The target is glutaredoxin, a small thiol-disulfide oxidoreductase, and the binder is a nanobody (VHH). All structures and effects on binding described here were computed, and none was measured.

Target sequence: MSQVVVYSSDWCPYCMRAKALLEKKGVAFEEIKVDGKPQVRAEMAQKAGRTSVPQIWIGTRHIGGCDDLFALERAGKLDALLSA

Starting nanobody: EVQLVESGGGLVQPGRSLTLSCAASGFTFSTSYLGWYRQAPGKQRELVAAIWEDLSNYADSVKGRFTISRDNAKNSIYLQMNSLRPEDTALYYCAKLKPPRYDSGYGADALYWGQGTQVTVSS

In silico complex, binder last:
């Protein structure tokens, strides 16, 4: 069972959308809030190669942001990644 | 011209409910990021609920007690406030929010807000 990690911000609509998809699939995920934590945001940026939220990992695989998560869903690939 | 007009405030006893309304005009309503701020005496204004399309979020202090909703046909949003507490006493503002950018810091910034409607929770 792969661990899912989401870096997020409380009032980010794209974060809301990404989390809603994971919740619909019944997936538990660890949420790391970046609000008011510049060191946490810098850590995310270094790991992801991007400064934006959300950023999502499934296990060691960096998925990307909201658009990347939904692209996997549209391609029918997300469920296999979540259950691997 | 953007207008946001709040109504529905008043004096209520603790544990009771109120519904706030906000009529909006002057912008494309159905695709906008909208929310409710409140400002208690001596405190900073805080965002308590926000809605974008069919997605919403809440401040921890109101989660489970407040519900934001939207009626696109009436260009209105609502805040249902249940189990009201004295600490919910504040001036409540409807706001049109600036969507956060992918590459910038997040915190919802209000682009426009109304005059506010007072909610007082007291015995």
């Amino acid at each position: 069972m792969s661990q899912v990690v989401v870096y997020s911000s409380d009032w980010c609509p794209y974060c809301m959308r990404a989390k809603a998809l994971l919740e619909k699939k019944g997936v538990a995920f660890e949420e790391i809030k970046v609000d008011g934590k510049p060191q946490v945001r810098a850590e995310m940026a270094q790991k992801a190669g991007r400064t934006s939220v959300p950023q999502i990992w499934i296990g060691t695989r960096h998925i990307g942001g909201c658009d990347d998560l939904f692209a996997l869903e549209r391609a029918g690939k997300l469920d296999a990644l979540l259950s691997a | 011209e953007v207008q946001l007009v709040e109504s529905g405030g008043g004096l209520v006893q603790p544990g009771r409910s109120l519904t706030l309304s906000c009529a909006a005009s002057g912008f494309t309503f159905s695709t906008s990021y909208l929310g409710w701020y409140r400002q208690a005496p001596g405190k900073q204004r805080e965002l308590v609920a926000a809605i974008w399309e069919d997605l919403s979020n809440y401040a921890d202090s109101v989660k489970g007690r407040f519900t934001i909703s939207r009626d696109n046909a009436k260009n209105s949003i609502y805040l249902q406030m249940n189990s009201l507490r004295p600490e919910d006493t504040a001036l409540y503002y409807c706001a049109k929010l600036k969507p956060p950018r992918y590459d910038s810091g997040y915190g919802a910034d209000a682009l426009y807000w109304g005059q506010g409607t007072q909610v007082t929770v007291s015995s």

Residues are numbered sequentially along each chain, without an antibody scheme. The site on the target comprised the loop bearing D10, W11 and C12, the following helix with P13, Y14, M16 and R17, and the nearby surface around R41 and S52. The starting nanobody met that loop and helix mainly through CDR1 and CDR2, while CDR3 reached across to R41 and S52.

## Mutant 1: E53→Y, N57→F, P100→D

Judged against the starting design, this mutant's predicted hold on the target was looser. In CDR2, E53 had formed a salt bridge with target R17, and N57 had hydrogen-bonded to the backbone of target D10. P100 in CDR3 had rested on target P13. The mutant could not be placed reliably, but tyrosine lacks the charge and phenylalanine the amide that those polar contacts used. The start remained the working design.

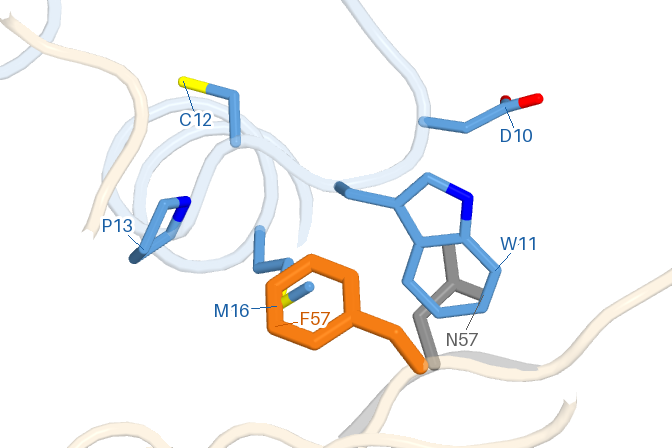
N57→F overlaid on the earlier pose, with the old side chain gray, the new one orange, and target D10, W11, C12, P13 and M16 blue. Dashes in these pictures mark polar contacts in a single prediction; the text follows the consensus of the predictions, so the two can differ.

## Mutant 2: P99→L, S104→T

This CDR3 pair was a large gain for predicted binding. P99 had made no lasting contact, whereas L99 packed against target P13. S104 had only grazed target R41, whereas T104 hydrogen-bonded to it through its backbone. Binder P100 traded its packing on target P13 for a backbone hydrogen bond to Y14, and binder D103 paired backbone to backbone with target V53. Removing a proline may have let the loop settle, though neither mutation was tried alone. This became the working design.

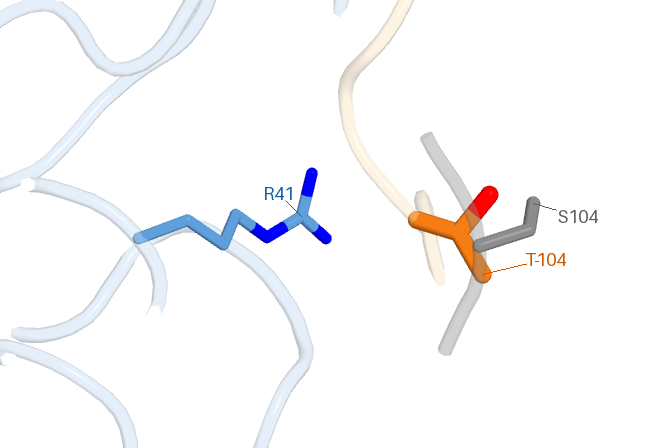
S104→T beside target R41.

## Mutant 3: N57→F, L99→M, G107→P

This form was predicted to perform far worse than the working design. F57 spread over target W11, C12, P13 and M16 but gave up the hydrogen bond to D10. In CDR3, M99 lay against target Y14 instead of P13, and P107 pressed on target W11. The pose shifted, and although binder D54 gained a salt bridge to target R17, CDR3 lost its hydrogen bonds to target Y14 and V53. The added packing apparently could not replace the polar anchors.

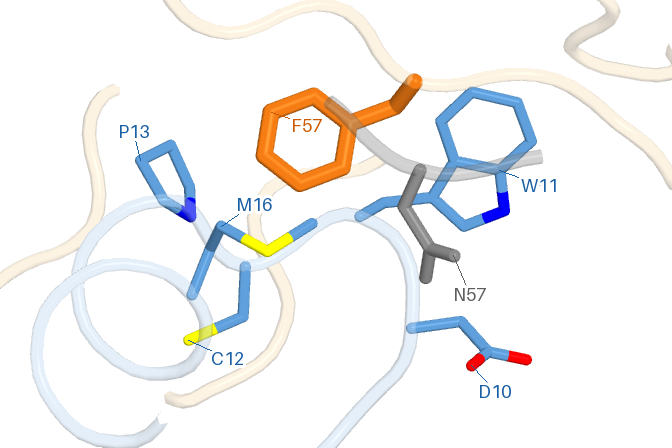
N57→F among target D10, W11, C12, P13 and M16.

## Mutant 4: Y33→L, A50→D, D103→H

With these mutations, modelled binding dropped sharply. Y33 in CDR1 had hydrogen-bonded to the backbone of target W11 and leaned on P13 and M16. A50 in CDR2 had sat against target W11, and D103 against target C12 and V53. No dependable pose emerged. Leucine has no hydroxyl, and a carboxylate against a tryptophan ring is probably costly, but the effects could not be separated.

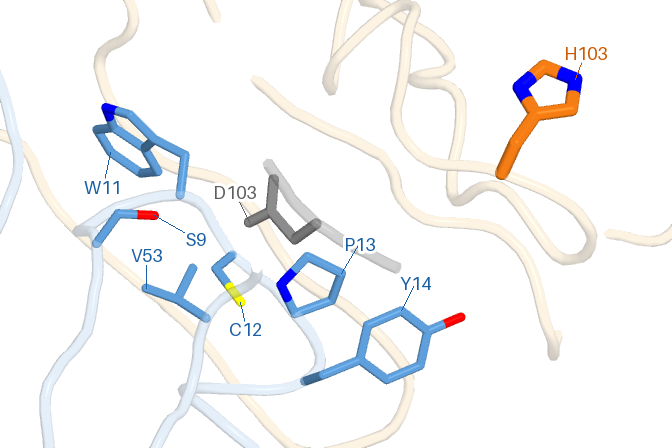
D103→H overlaid on the earlier pose, near target W11, C12, P13, Y14 and V53.

## Mutant 5: Y33→V, L55→M, P100→L

This mutant behaved in the prediction as a severely compromised binder. It removed the Y33 hydroxyl, changed the CDR2 leucine that covered target M16 and R17, and replaced the proline whose backbone bonded to target Y14. Its placement was too uncertain for new contacts to be read, and mutant 2 stayed the working design.

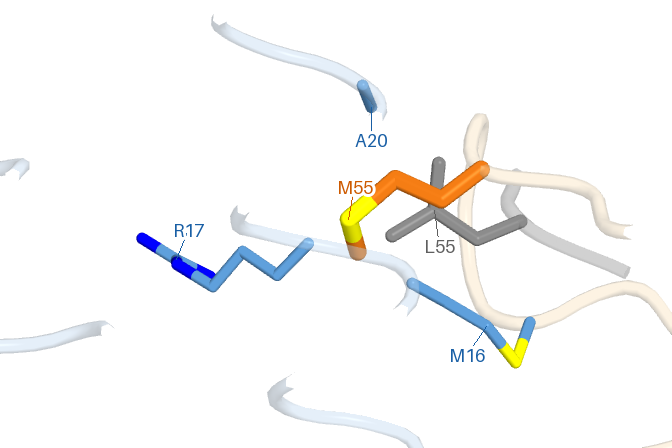
L55→M beside target M16, R17 and A20.

## Mutant 6: W52→F, D103→Y, Y106→D

Predicted affinity for this mutant went up. Y103 kept the backbone pairing with target V53 and extended its packing from target C12 onto P13 and Y14. The smaller F52 in CDR2 let go of target Y14 but held P13 and R17. Y106 in CDR3 had simply leaned on target R41, whereas D106 formed a salt bridge with it and hydrogen-bonded to the backbone of target G36. These bonds plausibly offset the like charge of target D35 close by. All three mutations were carried forward.

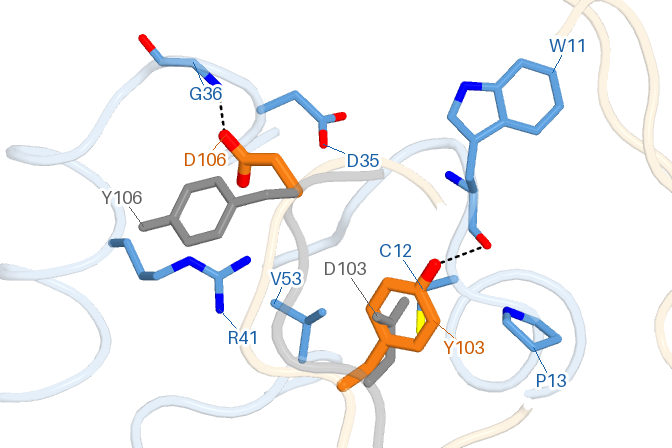
D103→Y and Y106→D with target C12, P13, D35, G36, R41 and V53.

## Mutant 7: Y103→L, G105→T

Compared with the working design, the computed hold was looser. L103 retained only its packing on target C12, losing P13, Y14 and the V53 pairing. G105 in CDR3 had made a backbone hydrogen bond to target R41, which T105 merely brushed. The bond from binder P100 to target Y14 also went. These backbone losses suggest that the side chains helped set the loop's shape.

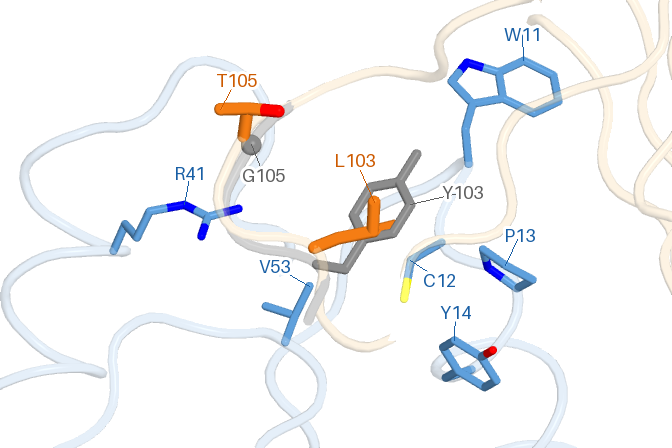
Y103→L and G105→T with target C12, P13, Y14, R41 and V53.

## Mutant 8: Y58→A, Y103→W

The pair was a gain for modelled binding. W103 kept everything the tyrosine had done and also packed against target W11 and V53, although binder F52 lost touch with target R17. Position 58 in CDR2 only skimmed target W11 before and after. The broad indole seems suited to this largely nonpolar patch, but a contribution from A58 could not be excluded. This became the working design.

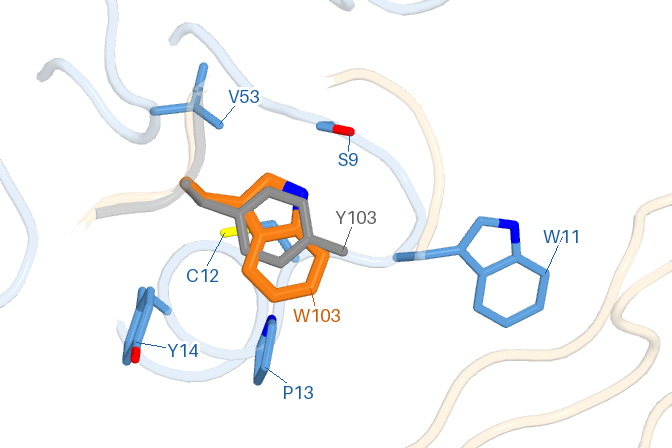
Y103→W among target S9, W11, C12, P13, Y14 and V53.

## Mutant 9: L99→D, T104→D

Against the target, this form was expected to fare far worse than the working design. L99 had covered target P13 and Y14, but D99 hardly reached Y14. D104 lost the hydrogen bond to target R41 and the packing on S52. The pose moved, taking binder W103 off target C12 and P13, where binder P100 now lay. Likely causes were a charge facing nonpolar surface and another acid near target D35.

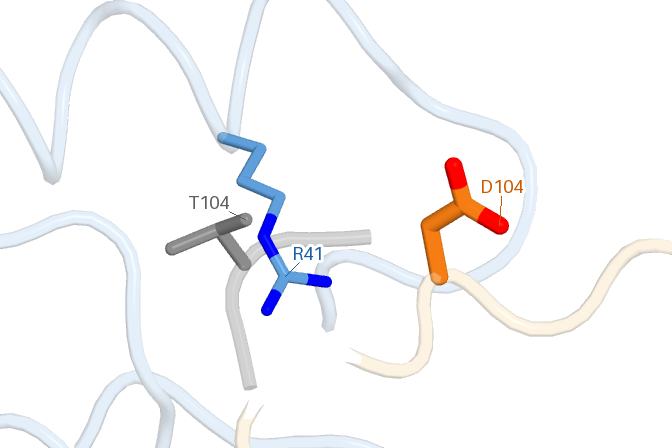
T104→D beside target R41, with the earlier binder overlaid on the mutant's pose.

## Mutant 10: N57→K, L99→P, T104→S

Given these mutations, computed binding dropped. K57 kept the backbone hydrogen bond to target D10 and added a salt bridge to it. However, P99 no longer held target P13 or Y14, and S104 made only glancing contacts. Binder P100 also lost its bond to target Y14, and W103 came off target P13. Any benefit from the lysine seems to have been outweighed by the loosened CDR3.

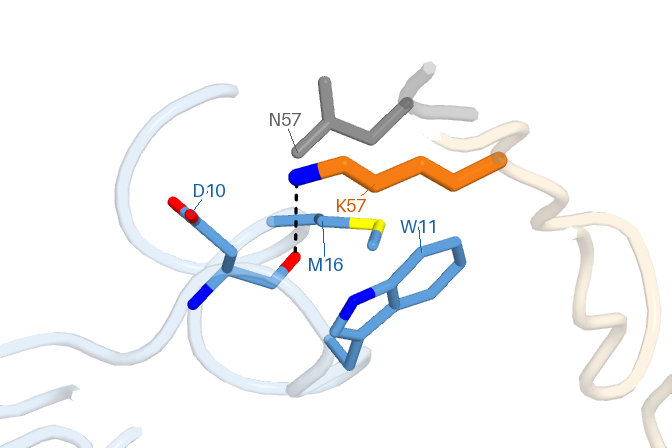
N57→K beside target D10, W11 and M16.

## Mutant 11: Y33→E, L99→T

The mutant was modelled as a much poorer binder. Y33 and L99 had both lain against target P13, with the tyrosine also bonding to the backbone of target W11. There was no trustworthy pose to inspect, but an acid and a short polar side chain would be unlikely partners for that proline ring.

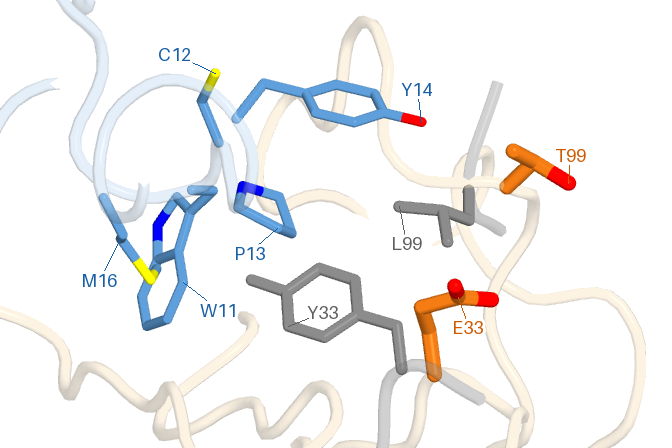
Y33→E and L99→T with target W11, C12, P13, Y14 and M16.

## Mutant 12: Y33→W, L55→D

Predicted affinity went down steeply. W33 packed against target W11 and P13 but did not reproduce the tyrosine's hydrogen bond. D55 still touched target M16, yet lost the packing on R17 and made no salt bridge in return. Binder W103 gained a hydrogen bond to target S9 while leaving Y14. Aromatic bulk alone may therefore be insufficient at binder position 33.

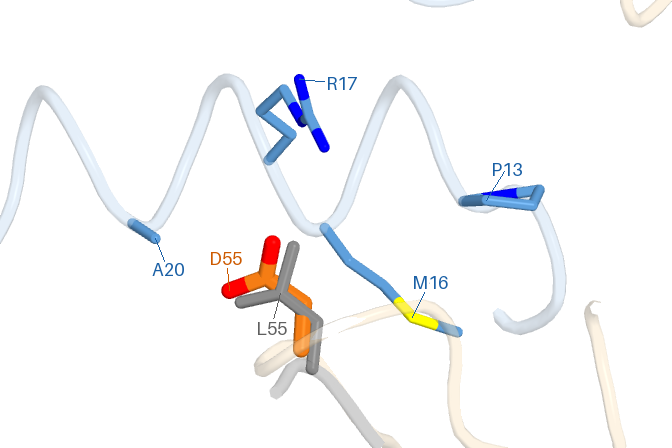
L55→D near target P13, M16, R17 and A20.

## Mutant 13: Y33→T, F52→W

Set against the working design, the predicted hold was far looser. T33 made no sustained contact, losing both the hydrogen bond to target W11 and the packing on P13. W52 regained target Y14 and R17, but binder W103 came off Y14, and binder N57 and D106 lost their packing on target W11 and D35 respectively. Threonine was probably too short, and the binder's two tryptophans may have competed for the same surface.

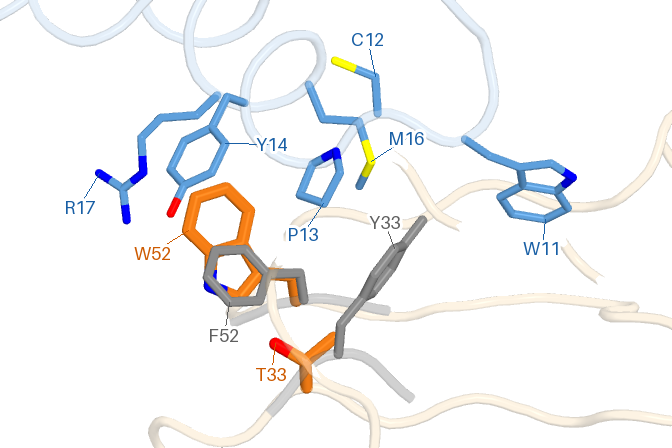
F52→W and Y33→T with target W11, P13, Y14, M16 and R17.

## Mutant 14: W103→D, T104→S

These mutations were a heavy loss for computed binding. W103 had spanned target W11 through Y14 and paired with V53, whereas D103 only grazed target S52. S104 lost the hydrogen bond to target R41, and binder D106 lost its bond to target G36. Without the indole, this stretch of CDR3 appears to have come unseated.

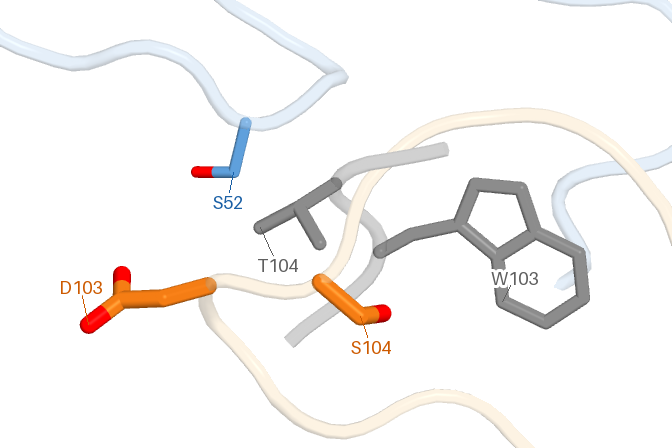
W103→D and T104→S near target S52, with the earlier binder overlaid on the mutant's pose.

## Mutant 15: Y33→Q, T104→S

This form was predicted to perform worse than the working design. Q33 preserved both the hydrogen bond to target W11 and the packing on P13. S104 kept its backbone bond to target R41 but no longer packed against S52. Threonine's methyl group or tyrosine's ring may have mattered, though so small a change in contacts explains the result only partly.

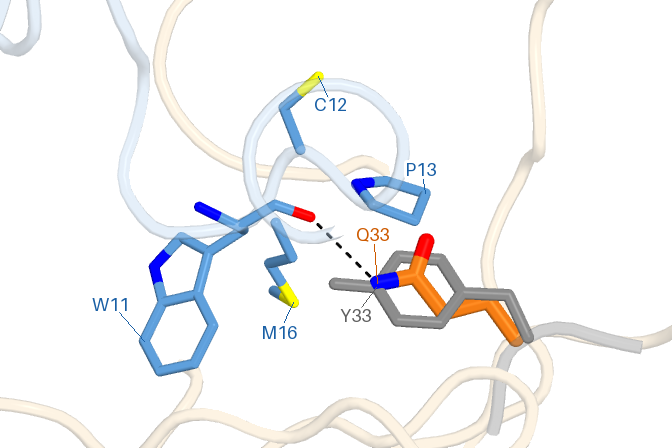
Y33→Q beside target W11, C12, P13 and M16.

## Mutant 16: G107→I, A108→W

With this CDR3 pair, predicted binding dropped. G107 and A108 had lain at the edge of the interface, each brushing target W11. Neither larger side chain found a stable contact, and binder D106 lost its packing on target D35. Small residues may suit the loop's shape here, but the contacts do not settle the question.

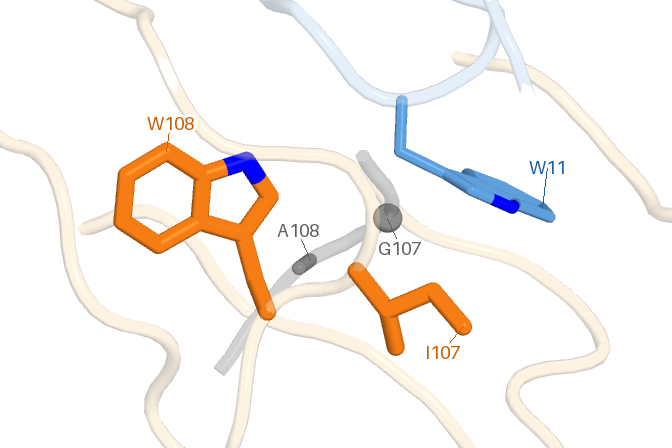
G107→I and A108→W near target W11.

## The resulting design

Mutant 8 was the best of the series, with predicted binding far better than that of the start. It carried W52→F, Y58→A, P99→L, D103→W, S104→T and Y106→D, and its interface was modelled with confidence.

Final nanobody: EVQLVESGGGLVQPGRSLTLSCAASGFTFSTSYLGWYRQAPGKQRELVAAIFEDLSNAADSVKGRFTISRDNAKNSIYLQMNSLRPEDTALYYCAKLKLPRYWTGDGADALYWGQGTQVTVSS

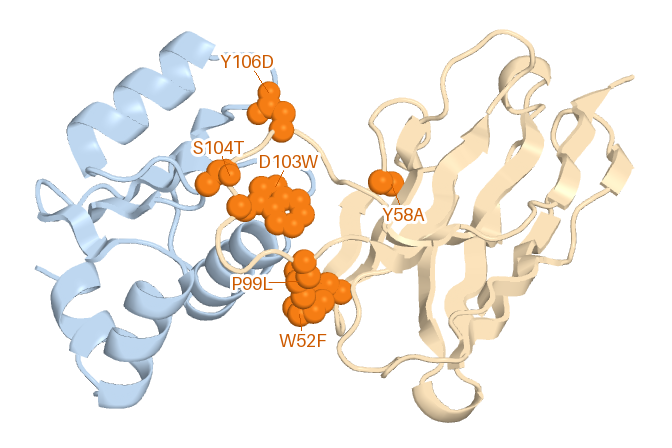
The final complex, with the target pale blue, the binder pale orange, and side chains that differ from the start as orange spheres.

## What the target wants

The predictions favored a binder that covered the target's W11 to Y14 stretch with nonpolar side chains and secured it with hydrogen bonds. In CDR3, that meant leucine at 99 and a large aromatic at 103, best of all tryptophan. Alongside them, the backbone of P100 bonded to target Y14, that of W103 to target V53, and those of T104 and G105 to target R41, which also paired with binder D106.

Elsewhere they favored tyrosine at binder position 33, offering a ring to target P13 and a hydrogen bond to the W11 backbone. Binder L47 and A50 lay against target W11, F52 against target P13, and L55 against target M16 and R17. Binder E53 and N57 supplied polar partners for target R17 and the D10 backbone.

Because mutations always came in groups, each single-position preference is an inference. With that limit, the predictions argued against replacing binder Y33, putting acids at 50, 55, 99, 103 or 104, keeping proline at 99, enlarging 105, 107 or 108, or trading the hydrogen bond at 57 for hydrophobic bulk.